Antibody Fv variants against a gammaproteobacterial winged helix DNA-binding protein

The target is a winged helix DNA-binding protein from Gammaproteobacteria. The site considered here spans helices, strands and loops, and mixes charged side chains with nonpolar patches.

Target sequence: MSIDIQLKPQFLDSAPDNSTLTHLAIICGALKYCLGSAKTMSFIKLTYIFDKTLNLEANAFSSKITLSSWNIDNDFKKSLIMAESNGFIELLTDKASKEIRISPTDKGDIYLSSVETHQAFVNYLEYLKEIKIPENRFNNLIIRS

Starting Fv: VH: QVQLQESGPGLVKPSETLSLTCTVSGFFSTLAHWHWVRQAPGKGLEWLGVIKREGITDYNTPFTSRLTISVDTSKNQFSLKLSSVTAADTAVYYCARDYGLSLLHWGQGTLVTVSS VL: EIVLTQSPDFQSVTPKEKVTITCRASQSVSSYLHWYQQKPDQSPKLLIKHADILASGIPSRFSGSGSGTDFTLTINSLEAEDAATYYCQQDLSNPYTFGQGTKLEIK

A model of the two together, with the target as the first chain:
């Protein structure tokens, strides 16, 4: 039996900026709008995009790439696990390097399409559409606290 | 449920253009990449090319001068044109959907015979 | 172009036995190696993606392993319905390439 329930804002218990529904929309939106020509996204790129989108951070694509909060790692991990366990994304691990990449799924793409115009998410999704950042910007990540 | 179906003429004369259409039913994702693969009778699988997001194409080297892959999103279709065919182009032609890292959805295949 | 070489080309196998098929890439494909099953007059069917991830709906007797240049498809307890031709495929770089195929027969 498949779960036939579309995730709507009223099925979640929190405000859009830190709710599970908002996190899922940002993750699925990042995969839809920020992949460029790639088929999957690196974990570090998705983490960065999630952090900057959740905060709607201005100038996030300066010459240096920084993370603004250490709490993002726990919130991001919880949301990523929920997205994966519900079939909205797929995690792909390279056995040798242990690199993790994230793949979109039809279920995640369909979910995003169902909530894409909802007022609770439109600012996050419009922010995501403006991101144009290649994977190689993350090869020399600079972390600031 | 995504399904793919090839259509087009089963017989094409030498030197003419082979033209096939793949019709996609179900969810037509803008994230998917759309492939053509062929298999000559009794032989292995040969990748022909792909059309990606925003119409970007890549073709297998022997076919770069003869192959055109295109997409019509209003009809949920993508197409193959292979010009100047010879008997060596006789094969079963498959369309396939690439989503993530794999060709999960394949059409059932259509045999195209190149013969006078 | 990355050449994939499968071994063996052909194998006749008794039901319930373990079957191992190998695929060697001419240069590293990292984990971008996939396995397909093709039965006569049918389209290929995805079995294993990304070296070792079992595709949805595929029986757990199938498994994949490897990384880099050496990859293995394993069928742990062969069933009669597993008689087919098996292909490895890489999508690390264009052109995408397939191995030459391994045909499994029962007996």
């Amino acid at each position: 039996m498949s779960i036939d329930i579309q995730l709507k804002p009223q099925f979640l218990d929190s405000a859009p900026d830190n709710s599970t529904l908002t996190h899922l929309a940002i993750i699925c939106g990042a995969l839809k709008y920020c992949l460029g020509s790639a088929k999957t996204m690196s974990f570090i790129k998705l983490t960065y995009i999630f952090d900057k989108t959740l905060n709607l951070e201005a100038n996030a694509f300066s010459s240096k790439i920084t993370l603004s909060s250490w709490n993002i790692d726990n919130d991001f991990k919880k949301s990523l696990i929920m997205a994966e366990s519900n079939g909205f994304i797929e995690l792909l691990t390279d056995k040798a390097s242990k690199e993790i990449r994230i793949s979109p799924t039809d279920k995640g793409d369909i979910y995003l399409s169902s909530v894409e115009t909802h007022q609770a998410f439109v600012n996050y999704l419009e922010y995501l559409k403006e991101i144009k950042i290649p994977e190689n910007r993350f090869n020399n990540l600079i972390i600031r606290s | 449920q995504v399904q793919l179906q090839e259509s087009g003429p089963g017989l094409v004369k030498p030197s003419e253009t082979l033209s096939l259409t793949c019709t996609v039913s179900g969810f037509f994702s803008t994230l998917a990449h759309w492939h053509w693969v062929r298999q000559a009778p009794g032989k292995g699988l040969e990748w022909l090319g792909v059309i990606k997001r925003e119409g970007i194409t890549d073709y297998n080297t022997p076919f770069t001068s003869r192959l055109t892959i295109s997409v019509d999103t209003s009809k949920n279709q993508f197409s193959l044109k292979l010009s100047s065919v010879t008997a060596a182009d006789t094969a079963v032609y498959y369309c396939a959907r690439d989503y993530g890292l794999s060709l999960l959805h394949w059409g059932q295949g259509t045999l195209v015979t190149v013969s006078s | 172009e990355i050449v994939l070489t499968q071994s063996p080309d052909f194998q006749s196998v008794t039901p319930k036995e373990k079957v191992t098929i190998t695929c060697r890439a001419s240069q590293s494909v990292s984990s971008y190696l996939h396995w397909y099953q093709q039965k006569p007059d049918q389209s290929p069917k995805l079995l294993i993606k990304h070296a070792d991830i079992l595709a949805s709906g595929i029986p757990s007797r199938f498994s994949g392993s490897g990384s880099g240049t050496d990859f293995t498809l394993t069928i742990n307890s062969l069933e009669a319905e597993d008689a087919a031709t098996y292909y490895c495929q890489q999508d690390l770089s264009n052109p995408y390439t397939f191995g030459q195929g391994t045909k499994l027969e029962i007996k």

All structures and outcomes below are computed, so no statement about binding rests on experiment. Numbering is sequential along each chain and follows no antibody scheme. Binder residues are labeled heavy or light. Each trial is made from, and compared with, the parent sequence, meaning the best design up to that point.

In the starting model, heavy F27, S29, L31, R97 and Y99 cover target K32 and much of the stretch from P104 to I110. Target K39, in a loop, forms salt bridges with heavy D98 and light D91 and a hydrogen bond with light Y96. The light chain also runs along target residues 90 to 95, pairing light K49 with target E90 and light D52 with target K95.

Trial 1, heavy L31A + light S31T, scores far below the parent sequence. Heavy L31 in CDR-H1 rests against target K32 and P104, and light S31 in CDR-L1 hydrogen bonds to target D94. The variant cannot be placed reliably on the target. Alanine may forfeit nonpolar packing and branched threonine may crowd the aspartate, but the two effects are not separated.

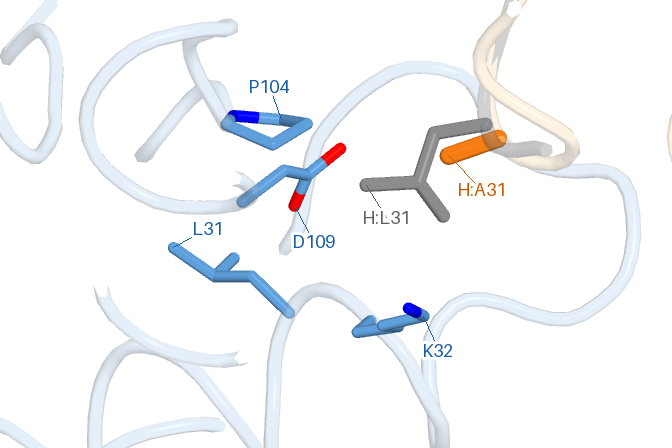
Heavy L31A beside target L31, K32, P104 and D109, with the old side chain in gray, the new one in orange and target residues in blue. Here and below, any dashes link polar atoms that lie close in one sampled model; some don't hold up in repeat predictions, and the text doesn't count them.

Trial 2, heavy R97I + Y99E, is predicted to be strongly deleterious. In the parent CDR-H3, heavy R97 forms a salt bridge with target D106, while heavy Y99 lies across target P104, T105 and D106 and hydrogen bonds to D109 and the T105 backbone. The new arrangement is uncertain. Removing a positive charge and adding a negative one plausibly suits this acidic patch poorly.

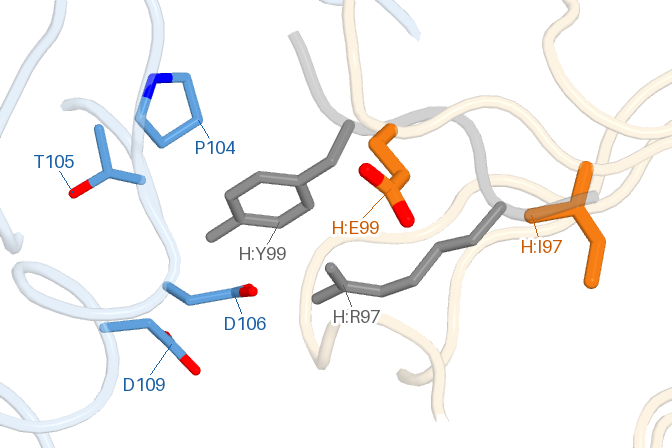
Heavy R97I + Y99E with target P104, T105, D106 and D109.

In trial 3, heavy D98R + heavy Y99R + light S31A is strongly disfavored by the calculation. No dependable complex emerges. Arginine at heavy 98 would face target K39 with a like charge where there was a salt bridge, so repulsion is one possible cause. The variant also gives up the ring of heavy Y99 and the light-chain hydroxyl that bonds to target D94.

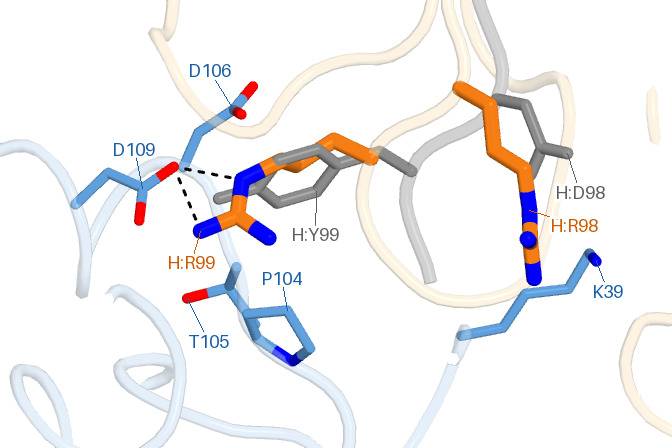
Heavy D98R + Y99R near target K39, P104, T105, D106 and D109.

Trial 4, heavy S29H + H33T, is computed to be highly unfavorable. These CDR-H1 positions supply, respectively, a hydrogen bond to target D109 and packing against target K39. Histidine may be too bulky for the first role and threonine too short for the second, although the model is too uncertain to show either.

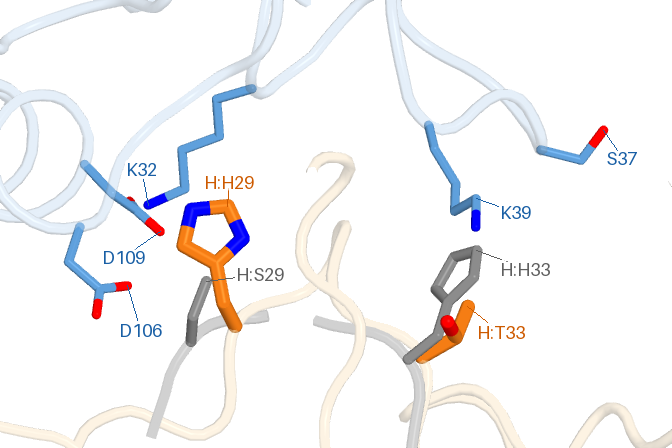
Heavy S29H + H33T overlaid on the parent pose, with target K32, S37, K39, D106 and D109.

Trial 5 combines heavy R53L + L101E and scores far below the parent sequence. Heavy R53 in CDR-H2 hydrogen bonds to the backbone of target G36 and A38, which a leucine side chain cannot do. Heavy L101 in CDR-H3 meets target L92, where a carboxylate would probably be costly to bury. Without a reliable pose, both explanations remain tentative.

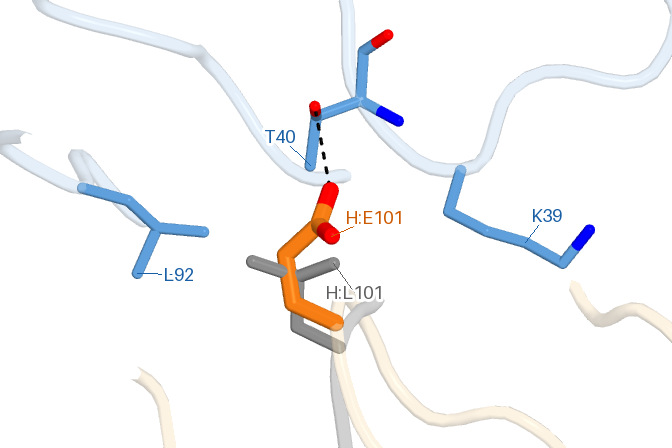
Heavy L101E with target K39, T40 and L92.

For trial 6, heavy L31N + light H50F, the prediction is strongly deleterious. Polar asparagine replaces the leucine against target K32 and P104, and phenylalanine replaces the CDR-L2 histidine against target L92. The new contacts are unresolved. Together with trial 1, this suggests a need for nonpolar bulk at heavy 31, though neither trial changes that position alone.

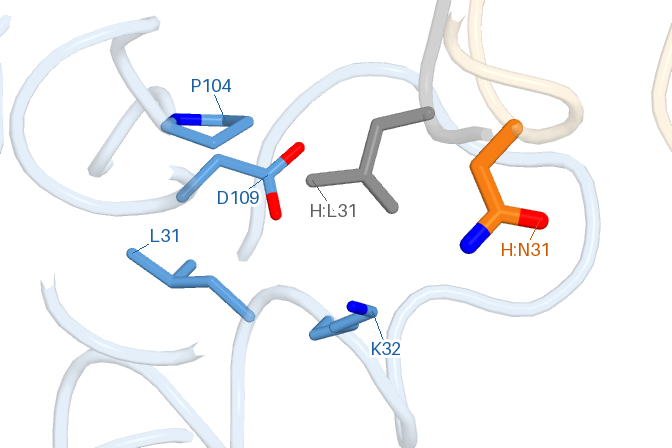
Heavy L31N overlaid on the parent pose, near target L31, K32, P104 and D109.

Trial 7, heavy R97N + light S31N, is computed to be highly unfavorable. The variant has no well-defined placement. Neutral asparagine cannot keep the salt bridge from heavy 97 to target D106, a loss shared with trial 2. At light 31, the larger amide may fit against target D94 less well than serine does.

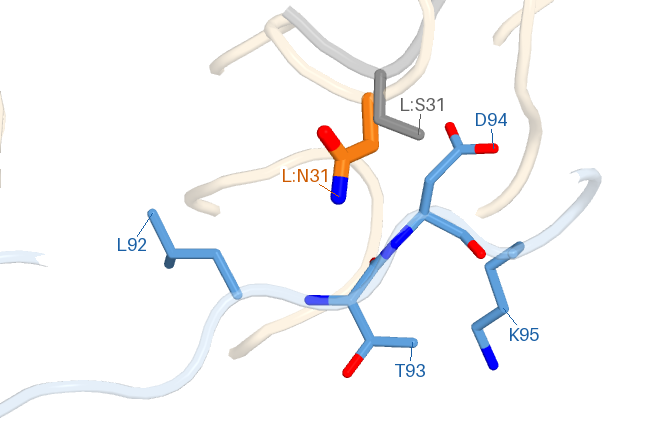
Light S31N overlaid on the parent pose, beside target L92, T93, D94 and K95.

Trial 8, heavy F27K + S29K + Y99V, is strongly disfavored. It removes the phenyl ring lying on target D106, D109 and I110, the serine bond to target D109, and the tyrosine spanning target P104 to D106. No trustworthy pose results, which suggests that positive charge near the aspartates is not enough to replace these contacts.

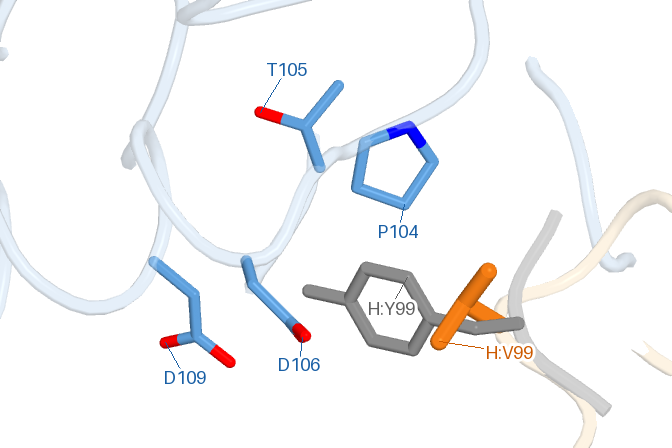
Heavy Y99V overlaid on the parent pose, with target P104, T105, D106 and D109.

In trial 9, heavy S102T + light Y32F scores far below the parent sequence. Heavy S102 has no persistent target contact, and light Y32 only grazes target R101, yet these conservative substitutions leave the complex poorly defined. The contacts do not explain the result.

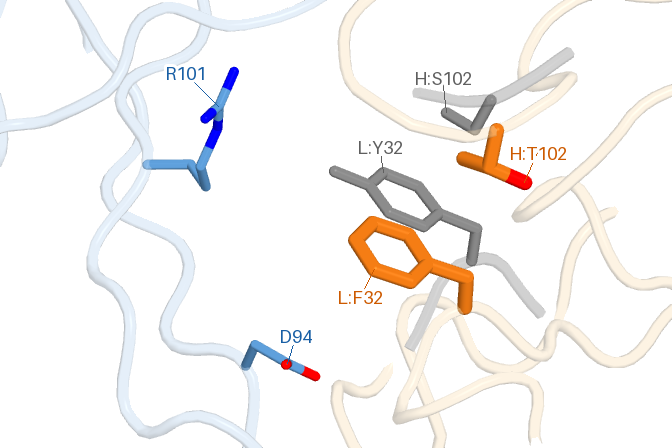
Heavy S102T + light Y32F with target D94 and R101.

Trial 10, heavy Y99N + heavy L101I + light S30N, is predicted to be roughly neutral. Heavy N99 loses the tyrosine's packing and hydrogen bonds and only brushes target S103 and P104, while heavy I101 stays against target L92. Light N30 trades a hydrogen bond to target D94 for packing, which light S31 loses, and heavy R53 gains contact with target L35. The tyrosine thus appears dispensable in this combination. The starting Fv remains the parent sequence.

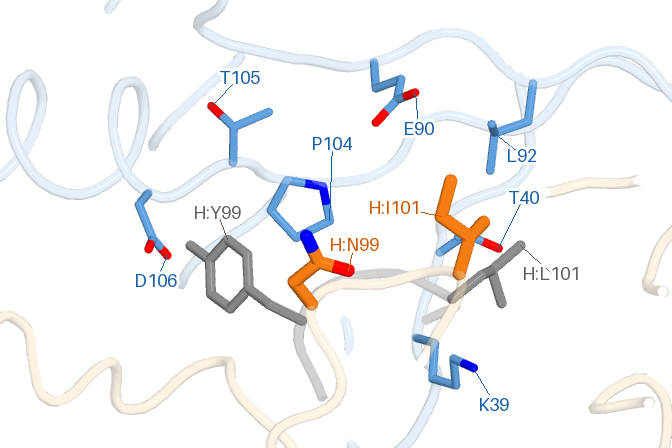
Heavy Y99N + L101I among target K39, T40, E90, L92 and P104 to D106.

Trial 11, heavy R53S + D98E, is computed to be favorable. Serine gives up the bonds to the target G36 and A38 backbone, while glutamate keeps both the packing and the salt bridge with target K39. New hydrogen bonds join heavy H33 to the target S37 backbone and the light D91 backbone to target K39. The longer acid, the smaller CDR-H2 residue, or both may let this target loop seat better. Both substitutions enter the parent sequence.

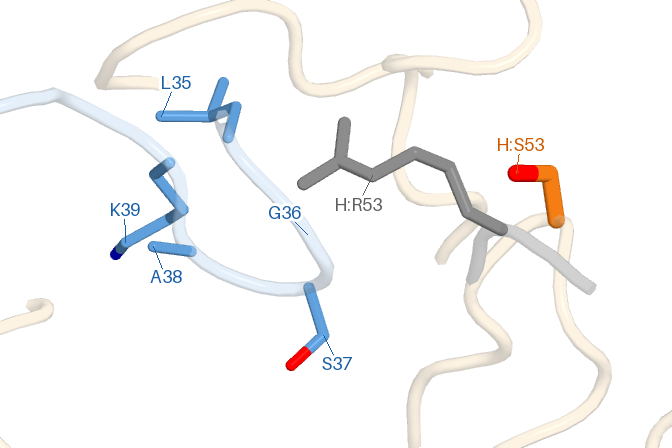
Heavy R53S beside target residues L35 to K39.

Trial 12, heavy K52A + light S30Y + light Y32E, is predicted to be strongly deleterious. The original residues make only marginal contact with target S37, D94 and R101, respectively, and the variant cannot be positioned with confidence. Added bulk and negative charge near target D94 could be responsible, but such slight contacts settle little.

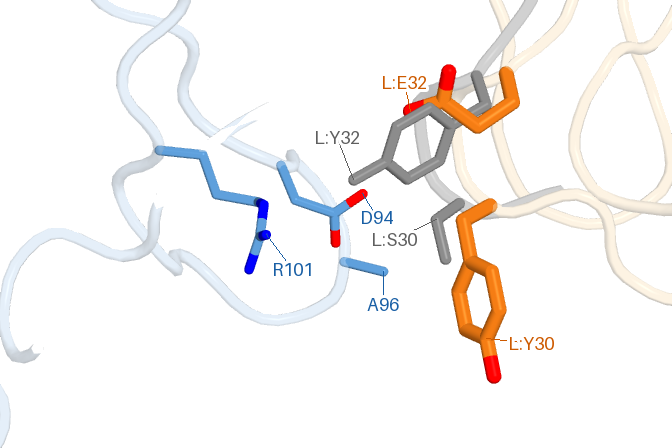
Light S30Y + Y32E near target D94, A96 and R101.

In trial 13, heavy G100K + light H50Y scores below the parent sequence. Heavy G100 only skims target K39 and S103, whereas lysine lies against target E90 and T105. Light Y50 loses the histidine's packing with target L92 and scarcely reaches D94 and R101. Heavy T30 and L31 gain contacts with target D109, but heavy H33 loses its bond to target S37, and heavy Y99 its packing with target P104 and bond to T105. These losses may outweigh the gains, and neither substitution is kept.

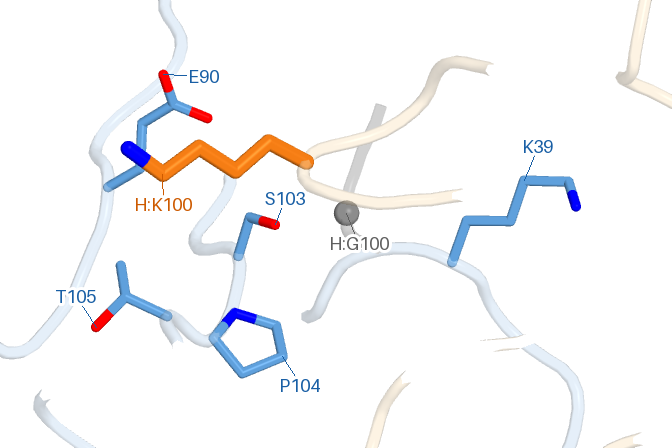
Heavy G100K with target K39, E90, S103, P104 and T105.

Trial 14, heavy G100K + light S31G, scores above the parent sequence. The lysine again meets target E90. Glycine surrenders the serine's contacts with target D94 and only grazes K95, but light Y32 now hydrogen bonds to that aspartate. Heavy S53 bonds to the target G36 backbone, heavy Y99 moves its bond from the backbone of target T105 to that of D106, and heavy E98 and Y99 lose some packing. Since trial 13 shares the lysine, the contrast points to the light-chain substitutions and does not show whether lysine itself helps. Both substitutions are carried forward.

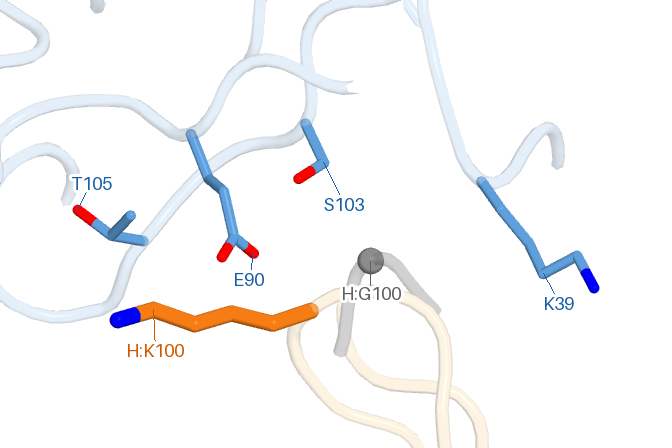
Heavy G100K with target K39, E90, S103 and T105.

Trial 15, heavy S53P + Y99L + K100G, is favored by the calculation. Proline drops the bond to target G36 and sits lightly by G36 and S37. Leucine loses the bond to the target D106 backbone but covers P104 as well as T105 and D106, and the restored glycine gives up target E90. Packing appears between heavy L31 and target L31, heavy E98 and target K39, and light S67 and target K95, while heavy L101 loses contact with target K39. Better nonpolar fit may compensate for the lost hydrogen bonds, though no single substitution can be credited. All three are retained.

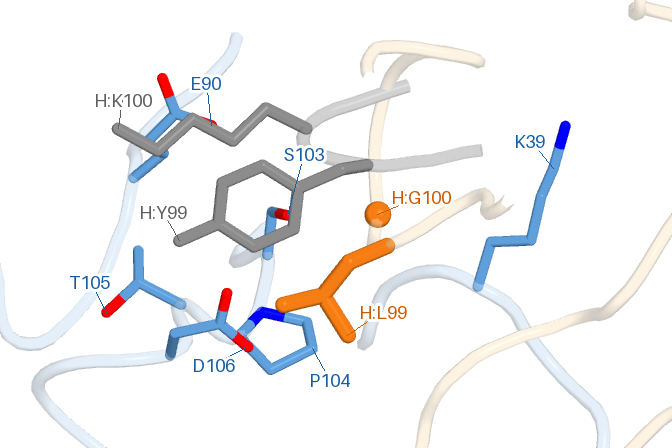
Heavy Y99L + K100G near target K39, E90 and S103 to D106.

The trial 15 variant is the best design overall and scores far above the start, with a confidently predicted interface. It differs from the start by heavy R53P + heavy D98E + heavy Y99L + light S31G.

Final Fv: VH: QVQLQESGPGLVKPSETLSLTCTVSGFFSTLAHWHWVRQAPGKGLEWLGVIKPEGITDYNTPFTSRLTISVDTSKNQFSLKLSSVTAADTAVYYCARELGLSLLHWGQGTLVTVSS VL: EIVLTQSPDFQSVTPKEKVTITCRASQSVSGYLHWYQQKPDQSPKLLIKHADILASGIPSRFSGSGSGTDFTLTINSLEAEDAATYYCQQDLSNPYTFGQGTKLEIK

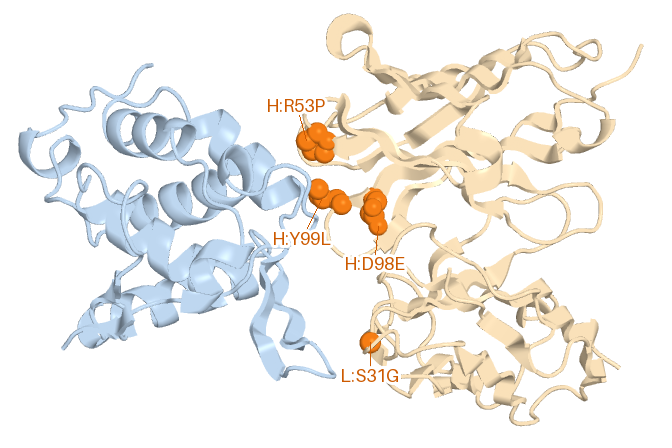
The whole final complex, with the target in pale blue, the binder in pale orange and side chains that differ from the start as orange spheres.

The predictions favor a binder that pairs the target's charges individually. Target K39 takes two acids, heavy E98 and light D91, supported by heavy H33 and light Y96. Target D106 and E90 take the basic heavy R97 and light K49, and target K95 takes the acidic light D52. Between these pairs, the models favor an aromatic ring at heavy 27 against target I110, leucines at heavy 31 and 99 around target P104, and an aliphatic residue at heavy 101 joining light H50 on target L92. Hydroxyl groups serve the aspartates, with heavy S29 at target D109 and light S30 and Y32 at target D94. Compact residues suffice at heavy 53, heavy 100 and light 31.

The calculation disfavors combinations that remove the charge at heavy 97, reverse it at heavy 98, put charges at the packing positions heavy 27, 99 or 101, make heavy 31 smaller or polar, or enlarge light 50. Every trial changes several residues, and some contact positions are never varied, so these predicted preferences are firmer for combinations than for individual side chains.